# Substitutions in a minibinder against the N-acetyl-galactosamine protein target

Our target was the protein chain designated N-acetyl-galactosamine.

Target sequence: MLGVIISGHGGFASGMEKAMLQIVGLQDQVQAIDFPEESTSELLESQFKKAFAKVDSGDGVIFLTDLLGGTPFRTASMIALEKEKVEVITGCNLQMILESLLERDELTISDFKEFSLASGHRGMTSLKDELQKSKEPQKEDEDGI

Starting binder sequence: SNRYNKNRKAKRKLLKLYLRILKYMLYVTAYAGPADKDFAEEKLAQLEALKNGARDVLTDPDIEEADAMAIYNSLKGKVDAVVALVSERFLDNQ

This is the structural model for those sequences.
């Protein structure tokens, strides 16, 4: 199964992990690593390599980060450029994390990237847009969204 | 190793159901006016209980796949019934 490392500025990763645990409970092969103000890119790289060893089963590892081009994203990207079966996805929200973690055992890295980005976009909406959708004829997916 | 993965098919369905419940709780909250107070309170309470039922299964690491799927089917039936009433009252596309 794909391993997953969540990382972001401040308490992003630990906050997302707490929210994840509250909704879906413990998940195998998941590590959350914060990048707080006192951290450095060198410390973060060391933490990523240690987490990588914990979550990697040989099927690949996904990094989920908060901000495009931030230190968590760039540090993860350096690892991904050195290794096969590694991808970095950023701009993560809770819906992306929840849906992707439960779907990942059926997905390749390429399919995981596509699924997780689609999931994140479904979670990025507004009150006005959701109410507009509610007034349109409903087409349920096979599993109902 | 994969201890927490034994019931993943049912839990994927339960997460989708959980998110659908949240969506309809939003619709009740947004569309209920003063005349809808009793209806809205009842439907939000029913949806909250169904949401909590789904979450209890989602957070149970030891539940068997067949038991989780049976609970999903029961919860989905109840959610569908509440959704039908909410849609009829507020959404006009039932």
């Amino acid at each position: 199964m794909l391993g997953v490392i969540i990382s972001g500025h401040g308490g992003f990763a630990s906050g997302m992990e707490k929210a994840m645990l509250q909704i879906v409970g413990l998940q195998d092969q998941v590590q959350a690593i914060d990048f707080p103000e006192e951290s450095t890119s060198e410390l973060l790289e060391s933490q990523f390599k240690k987490a990588f060893a914990k979550v990697d089963s040989g099927d690949g590892v996904i990094f989920l980060t908060d901000l495009l081009g931030g230190t968590p994203f760039r540090t993860a990207s350096m690892i991904a450029l050195e290794k096969e079966k590694v991808e970095v996805i950023t701009g993560c929200n809770l819906q992306m994390i929840l849906e992707s973690l439960l779907e990942r055992d059926e997905l390749t890295i390429s399919d995981f990237k596509e699924f997780s980005l689609a999931s994140g976009h479904r979670g990025m909406t507004s009150l006005k847009d959701e109410l507009q959708k509610s007034k349109e004829p409903q087409k349920e997916d096979e599993d109902g969204i | 190793s994969n201890r927490y993965n034994k019931n993943r098919k049912a839990k994927r369905k339960l997460l989708k159901l959980y998110l659908r419940i949240l969506k309809y709780m939003l619709y009740v909250t947004a569309y209920a006016g003063p005349a809808d107070k009793d209806f809205a309170e009842e439907k939000l309470a029913q949806l909250e209980a169904l949401k909590n039922g789904a979450r209890d299964v989602l957070t149970d690491p030891d539940i068997e796949e067949a038991d989780a799927m049976a609970i999903y089917n029961s919860l989905k039936g109840k959610v569908d019934a509440v959704v039908a009433l909410v849609s009829e009252r507020f959404l006009d596309n039932q």

Every structure and outcome here was computed, and no binding was measured in the laboratory.

## Arg12 to Asn, Thr59 to Phe

This mutant ranked far lower than the starting design. Arg12, in the binder's first helix, had formed salt bridges with target Asp105 and Glu106; the short, neutral Asn only hydrogen-bonded to target Glu103. In the second helix, Phe59 kept target Gly25 but lost Val24. Either substitution could have been responsible.

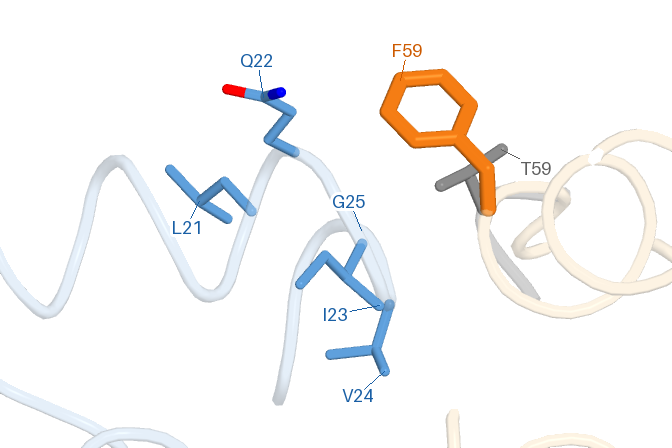
Thr59 to Phe near target Val24 and Gly25, with the old side chain gray, the new one orange and target residues blue. Here and below, any dashes link polar atoms that lie close in one sampled model; the discussion ignores those that don't recur across predictions.

## Leu15 to Tyr, Tyr27 to Gln

These first-helix substitutions were computed to be strongly unfavorable. Tyr15 kept leucine's contacts with target Leu98, Glu99 and Leu102 and added Val24, while Gln27 still met target Ser134. But binder Leu19 and Arg20 lost packing, so perhaps the larger ring shifted the helix.

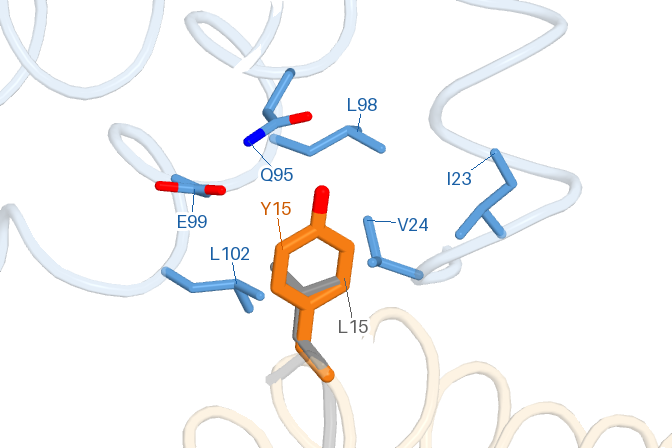
Leu15 to Tyr beside target Val24, Leu98, Glu99 and Leu102.

## Tyr4 to Val, Lys23 to Leu

Here the ranking hardly moved. In the binder's opening loop, Val4 traded target Leu26 for Gln27 and stayed against Asp28. Position 23, in the first helix, merely grazed the target either way.

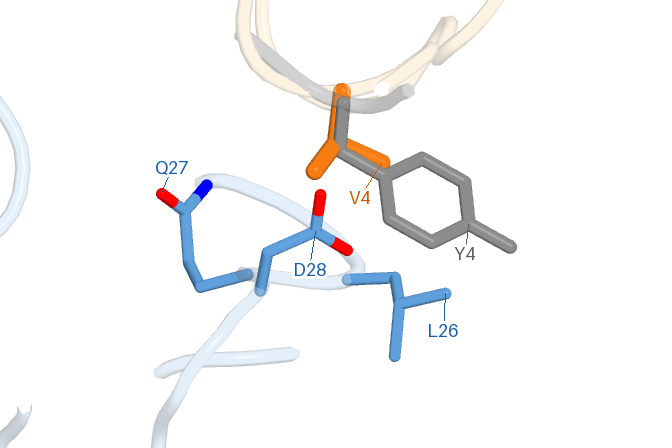
Tyr4 to Val near target Leu26, Gln27 and Asp28.

## Leu15 to Glu, Ala30 to Pro

This pair ranked far worse, and the complex could not be modelled with confidence. We can only infer why: Glu15 would bring negative charge to target Leu98, Glu99 and Leu102, and proline could distort the first helix where it met target Leu131.

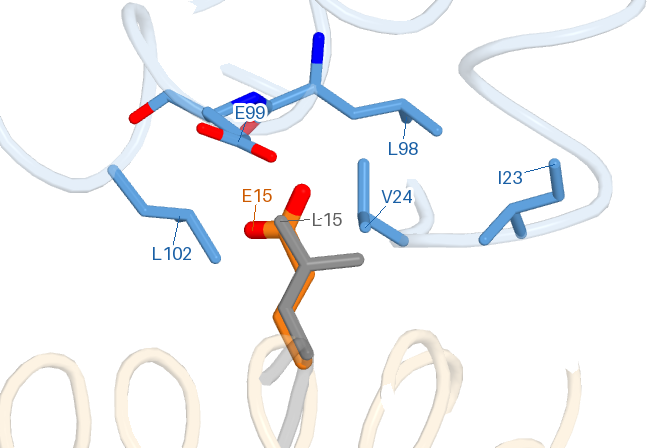
Leu15 to Glu with target Leu98, Glu99 and Leu102.

## Arg8 to Met, Leu58 to Glu

Together, these were expected to hurt. Met8, in the first helix, lost arginine's salt bridge to target Asp105 and its hydrogen bonds to Gln27 and the Leu101 and Leu102 backbone. In the second helix, charged Glu58 only brushed the hydrophobic target Val24, against which leucine had rested.

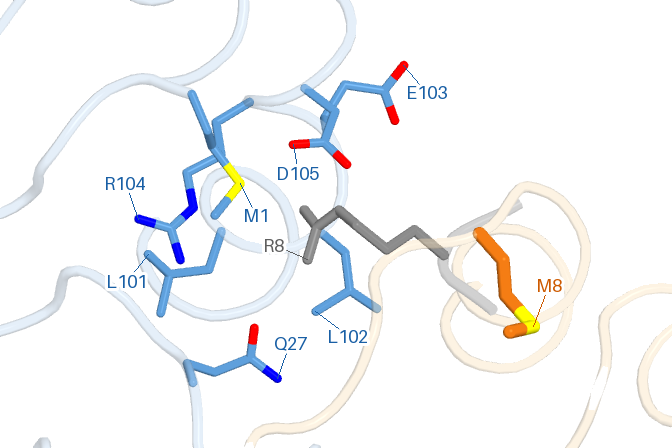
Arg8 to Met with target Gln27, Leu101, Leu102 and Asp105.

## Tyr4 to Leu, Lys23 to Arg

The mutant ranked about level with the starting design. Leu4 gave up target Leu26 and Asp28, and Arg23 stayed peripheral. Again, the binder seemed able to spare its loop tyrosine.

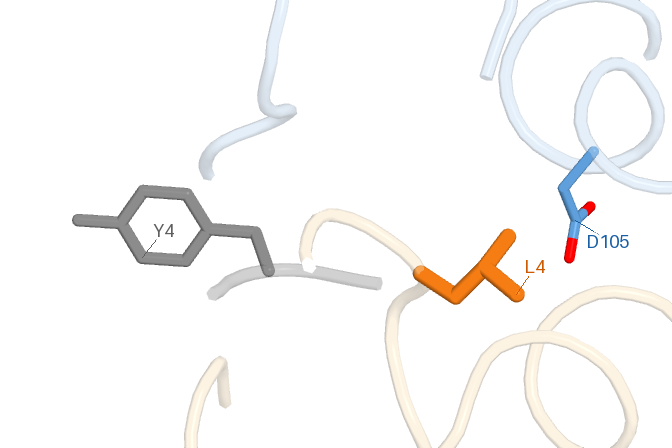
Tyr4 to Leu with target Asp105, the old binder superimposed on the new pose.

## Arg8 to Val, Asn93 to Lys

This combination was computed to be neutral. Notice that Val8 shed all of arginine's polar contacts, keeping only target Leu102. New salt bridges, from binder Arg3 to target Asp28 and binder Arg12 to target Glu103, may have compensated. Lys93, in the closing loop, found no lasting partner.

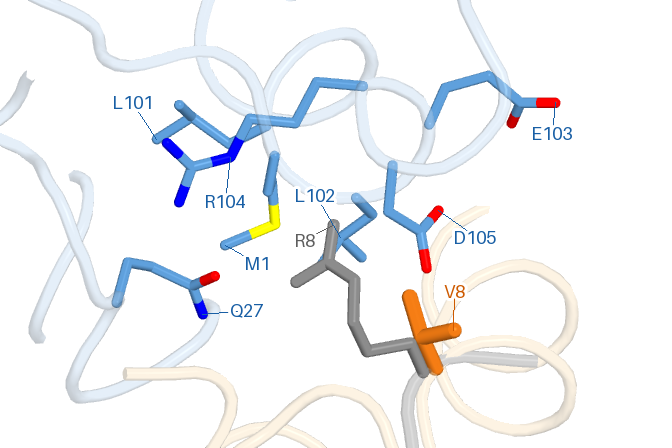
Arg8 to Val with target Gln27, Leu102 and Asp105.

## Ala30 to Val, Leu91 to Ala

These ranked lower, so the starting design still stood. Val30 touched target Leu131 as alanine had, and Ala91, in the third helix, lost a faint contact with target Ser134. Valine suits helices less well than alanine, but the contacts gave no clear explanation.

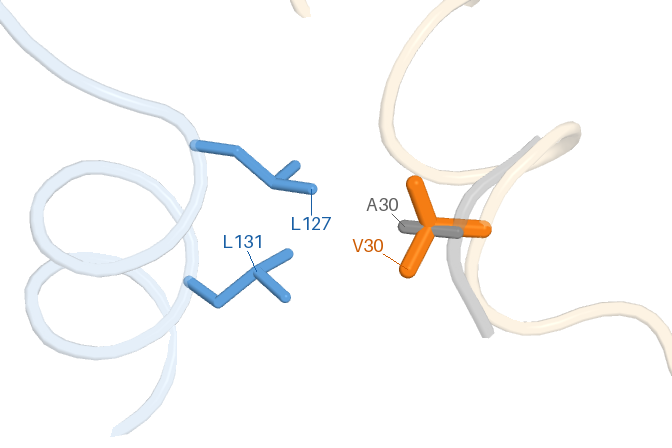
Ala30 to Val beside target Leu127 and Leu131.

## Asn2 to Lys, Arg20 to Tyr

This mutant ranked higher, and both substitutions were carried forward. Lys2, in the opening loop, only skimmed target Asp28, as before. Tyr20, in the first helix, gave up a salt bridge to target Glu140 but stayed against Ile145. Binder Leu17 now joined it there, and binder Lys76 hydrogen-bonded to the target's Asp143 backbone. A more hydrophobic seat for the target's tail may have helped.

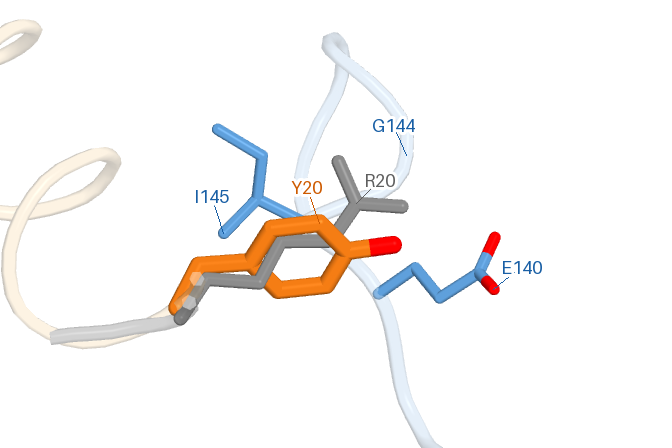
Arg20 to Tyr near target Glu140, Gly144 and Ile145.

## Leu58 to Met, Asn73 to Glu

Against the best design so far, these made no real difference and were not kept. The flexible, nonpolar Met58 held target Val24 and also reached Ile23. Position 73, in the third helix, stayed out of the interface.

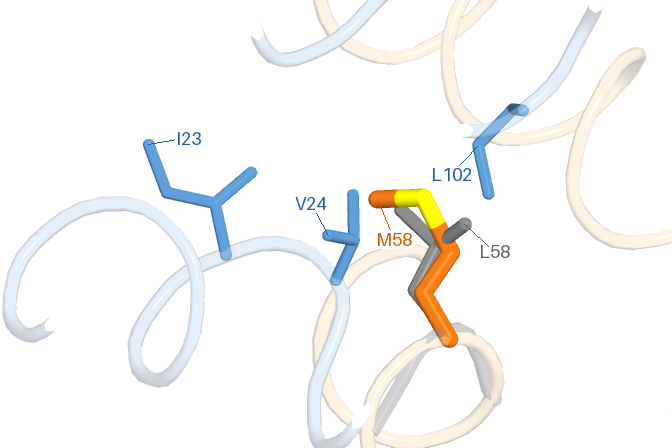
Leu58 to Met beside target Ile23, Val24 and Leu102.

## Tyr4 to Glu, Lys76 to Arg

The ranking stayed essentially unchanged, and neither substitution was retained. Glu4 let go of target Leu26 and Asp28. Arg76, in the third helix, preserved lysine's charge and its hydrogen bond to the target's Asp143 backbone, adding another to Gly144.

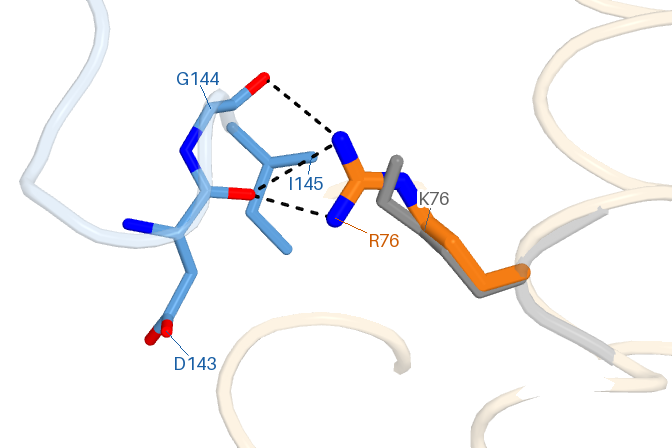
Lys76 to Arg beside target Asp143, Gly144 and Ile145.

## Asn5 to His, Ala30 to Pro

The prediction for this pair was unfavorable. His5, in the opening loop, lost asparagine's hydrogen bond to target Asp28. Pro30 still touched target Leu131, but its binder neighbor Tyr31 lost both Leu131 and Ser134, as might happen if proline disturbed the helix end.

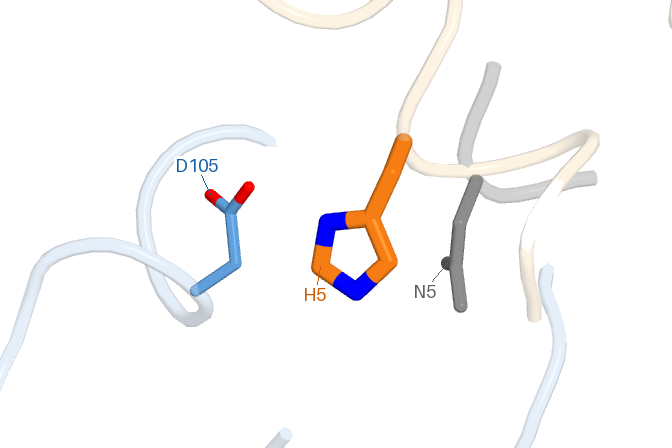
Asn5 to His with target Asp105, the old binder superimposed on the new pose.

## Tyr4 to Phe, Tyr31 to Glu

This mutant ranked worse. Phe4 kept target Leu26 but lost Asp28. Tyr31 had lain against target Leu131, hydrogen-bonding to its backbone and to Ser134; Glu31 did none of this, and binder Tyr27 and Ala30 lost their contacts too. Since position 4 had tolerated greater changes, Glu31 was the likelier cause.

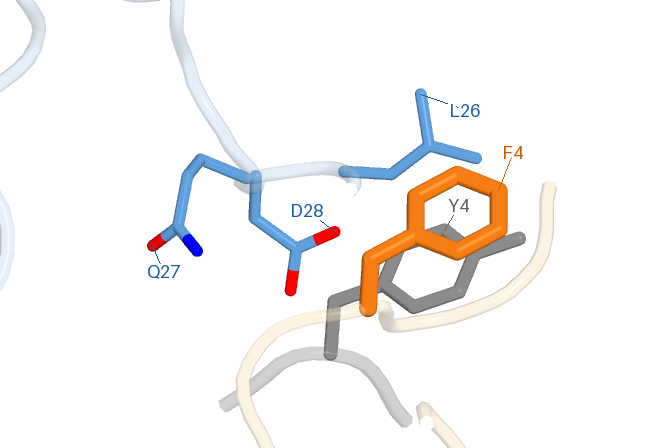
Tyr4 to Phe near target Leu26, Gln27 and Asp28.

## Asn7 to Ala, Val82 to Thr

These substitutions were expected to help, and the mutant became the best design so far. Neither position 7, in the opening loop, nor 82, in the third helix, steadily touched the target before or after. Binder Leu26 even lost target Glu130, so the contacts did not explain the gain.

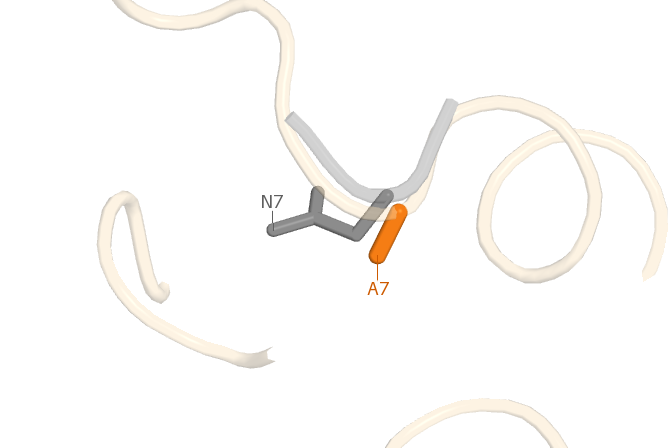
Asn7 to Ala, with no target residue close enough to draw.

## Leu15 to Val, Leu58 to Val

Shortening these leucines was computed to be unfavorable. Val15 kept target Leu98 but lost Glu99 and Leu102, while Val58 still met target Val24. Valine probably lacked the reach for position 15, though it may also have weakened either helix.

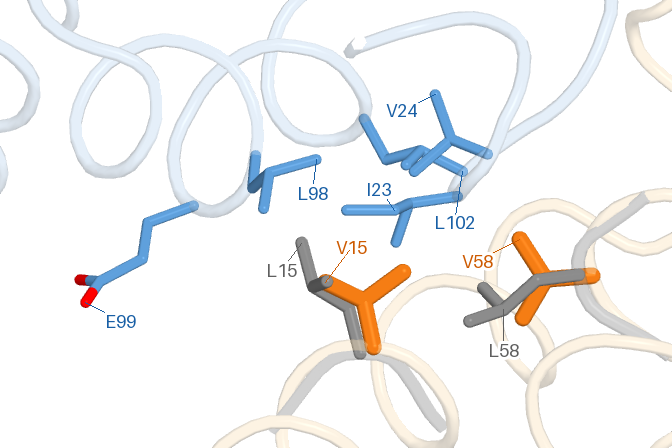
Leu15 to Val and Leu58 to Val near target Val24, Leu98, Glu99 and Leu102.

## Arg3 to Phe, Tyr72 to Ile

The pair ranked lower. Uncharged Phe3 lost the opening loop's salt bridge to target Asp28. Tyr72, in the third helix, had only brushed the target's tail, yet in this mutant binder Leu17 lost target Ile145 and binder Lys76 lost target Asp143. The ring may have supported those contacts indirectly.

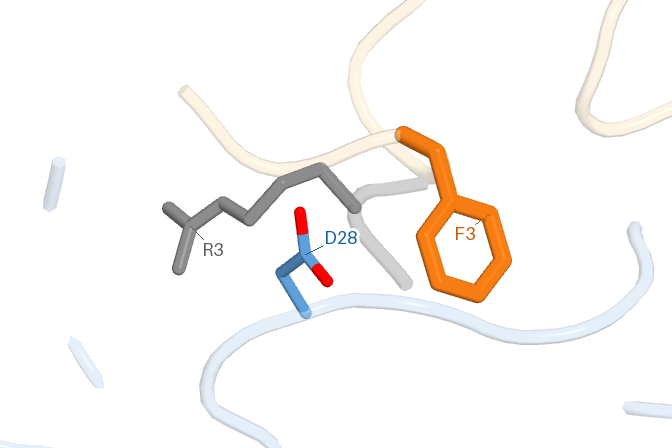
Arg3 to Phe with target Asp28.

## Arg8 to Met, Tyr31 to Asp

This mutant ranked far below the best design so far. Met8 exchanged arginine's polar contacts for packing against target Leu102. The short, charged Asp31 scarcely reached target Leu131 and Ser134. With Val8 tolerated earlier, position 31 was the stronger suspect, though methionine was never tried alone.

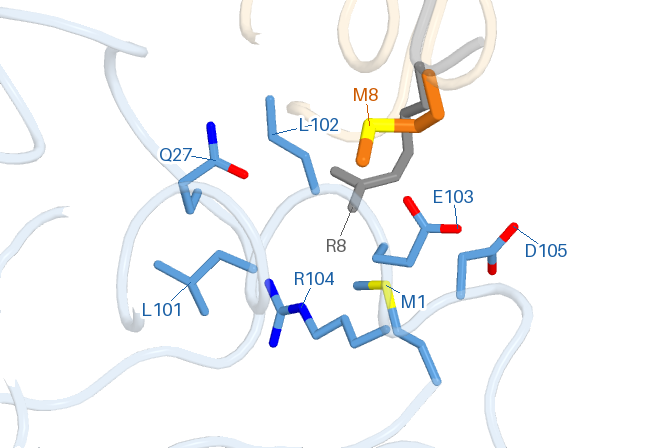
Arg8 to Met with target Gln27, Leu101, Leu102 and Asp105.

## What the predictions favored

The best design overall carried Asn2 to Lys, Asn7 to Ala, Arg20 to Tyr and Val82 to Thr. It ranked far higher than the start, with a confidently predicted interface.

Final binder sequence: SKRYNKARKAKRKLLKLYLYILKYMLYVTAYAGPADKDFAEEKLAQLEALKNGARDVLTDPDIEEADAMAIYNSLKGKVDATVALVSERFLDNQ

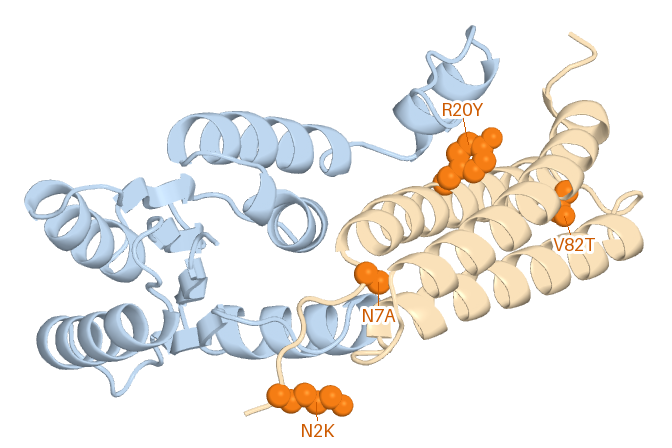
The final complex, with the target pale blue, the binder pale orange and side chains that differ from the start as orange spheres.

Because substitutions came in pairs, the lessons for single positions remain inferences. The binder's first helix carried most of the interface. The predictions favored leucine at 15 against target Leu98 and Leu102, arginine at 12 facing target Asp105 and Glu106, and small Ala30 beside aromatic, hydrogen-bonding Tyr31 at target Leu131 and Ser134.

Along the target's tail, they favored binder Leu17 and Tyr20 against Ile145, with lysine or arginine at 76. Target Val24 suited leucine or methionine at binder position 58. Binder positions 4 and 23 were permissive, and Arg8, despite its extensive contacts, could give way to valine in one pairing.

The changes to avoid, on these predictions, were replacing Leu15, putting proline or valine at 30, and bringing acidic side chains to 31 or 58, where the binder met hydrophobic parts of the target.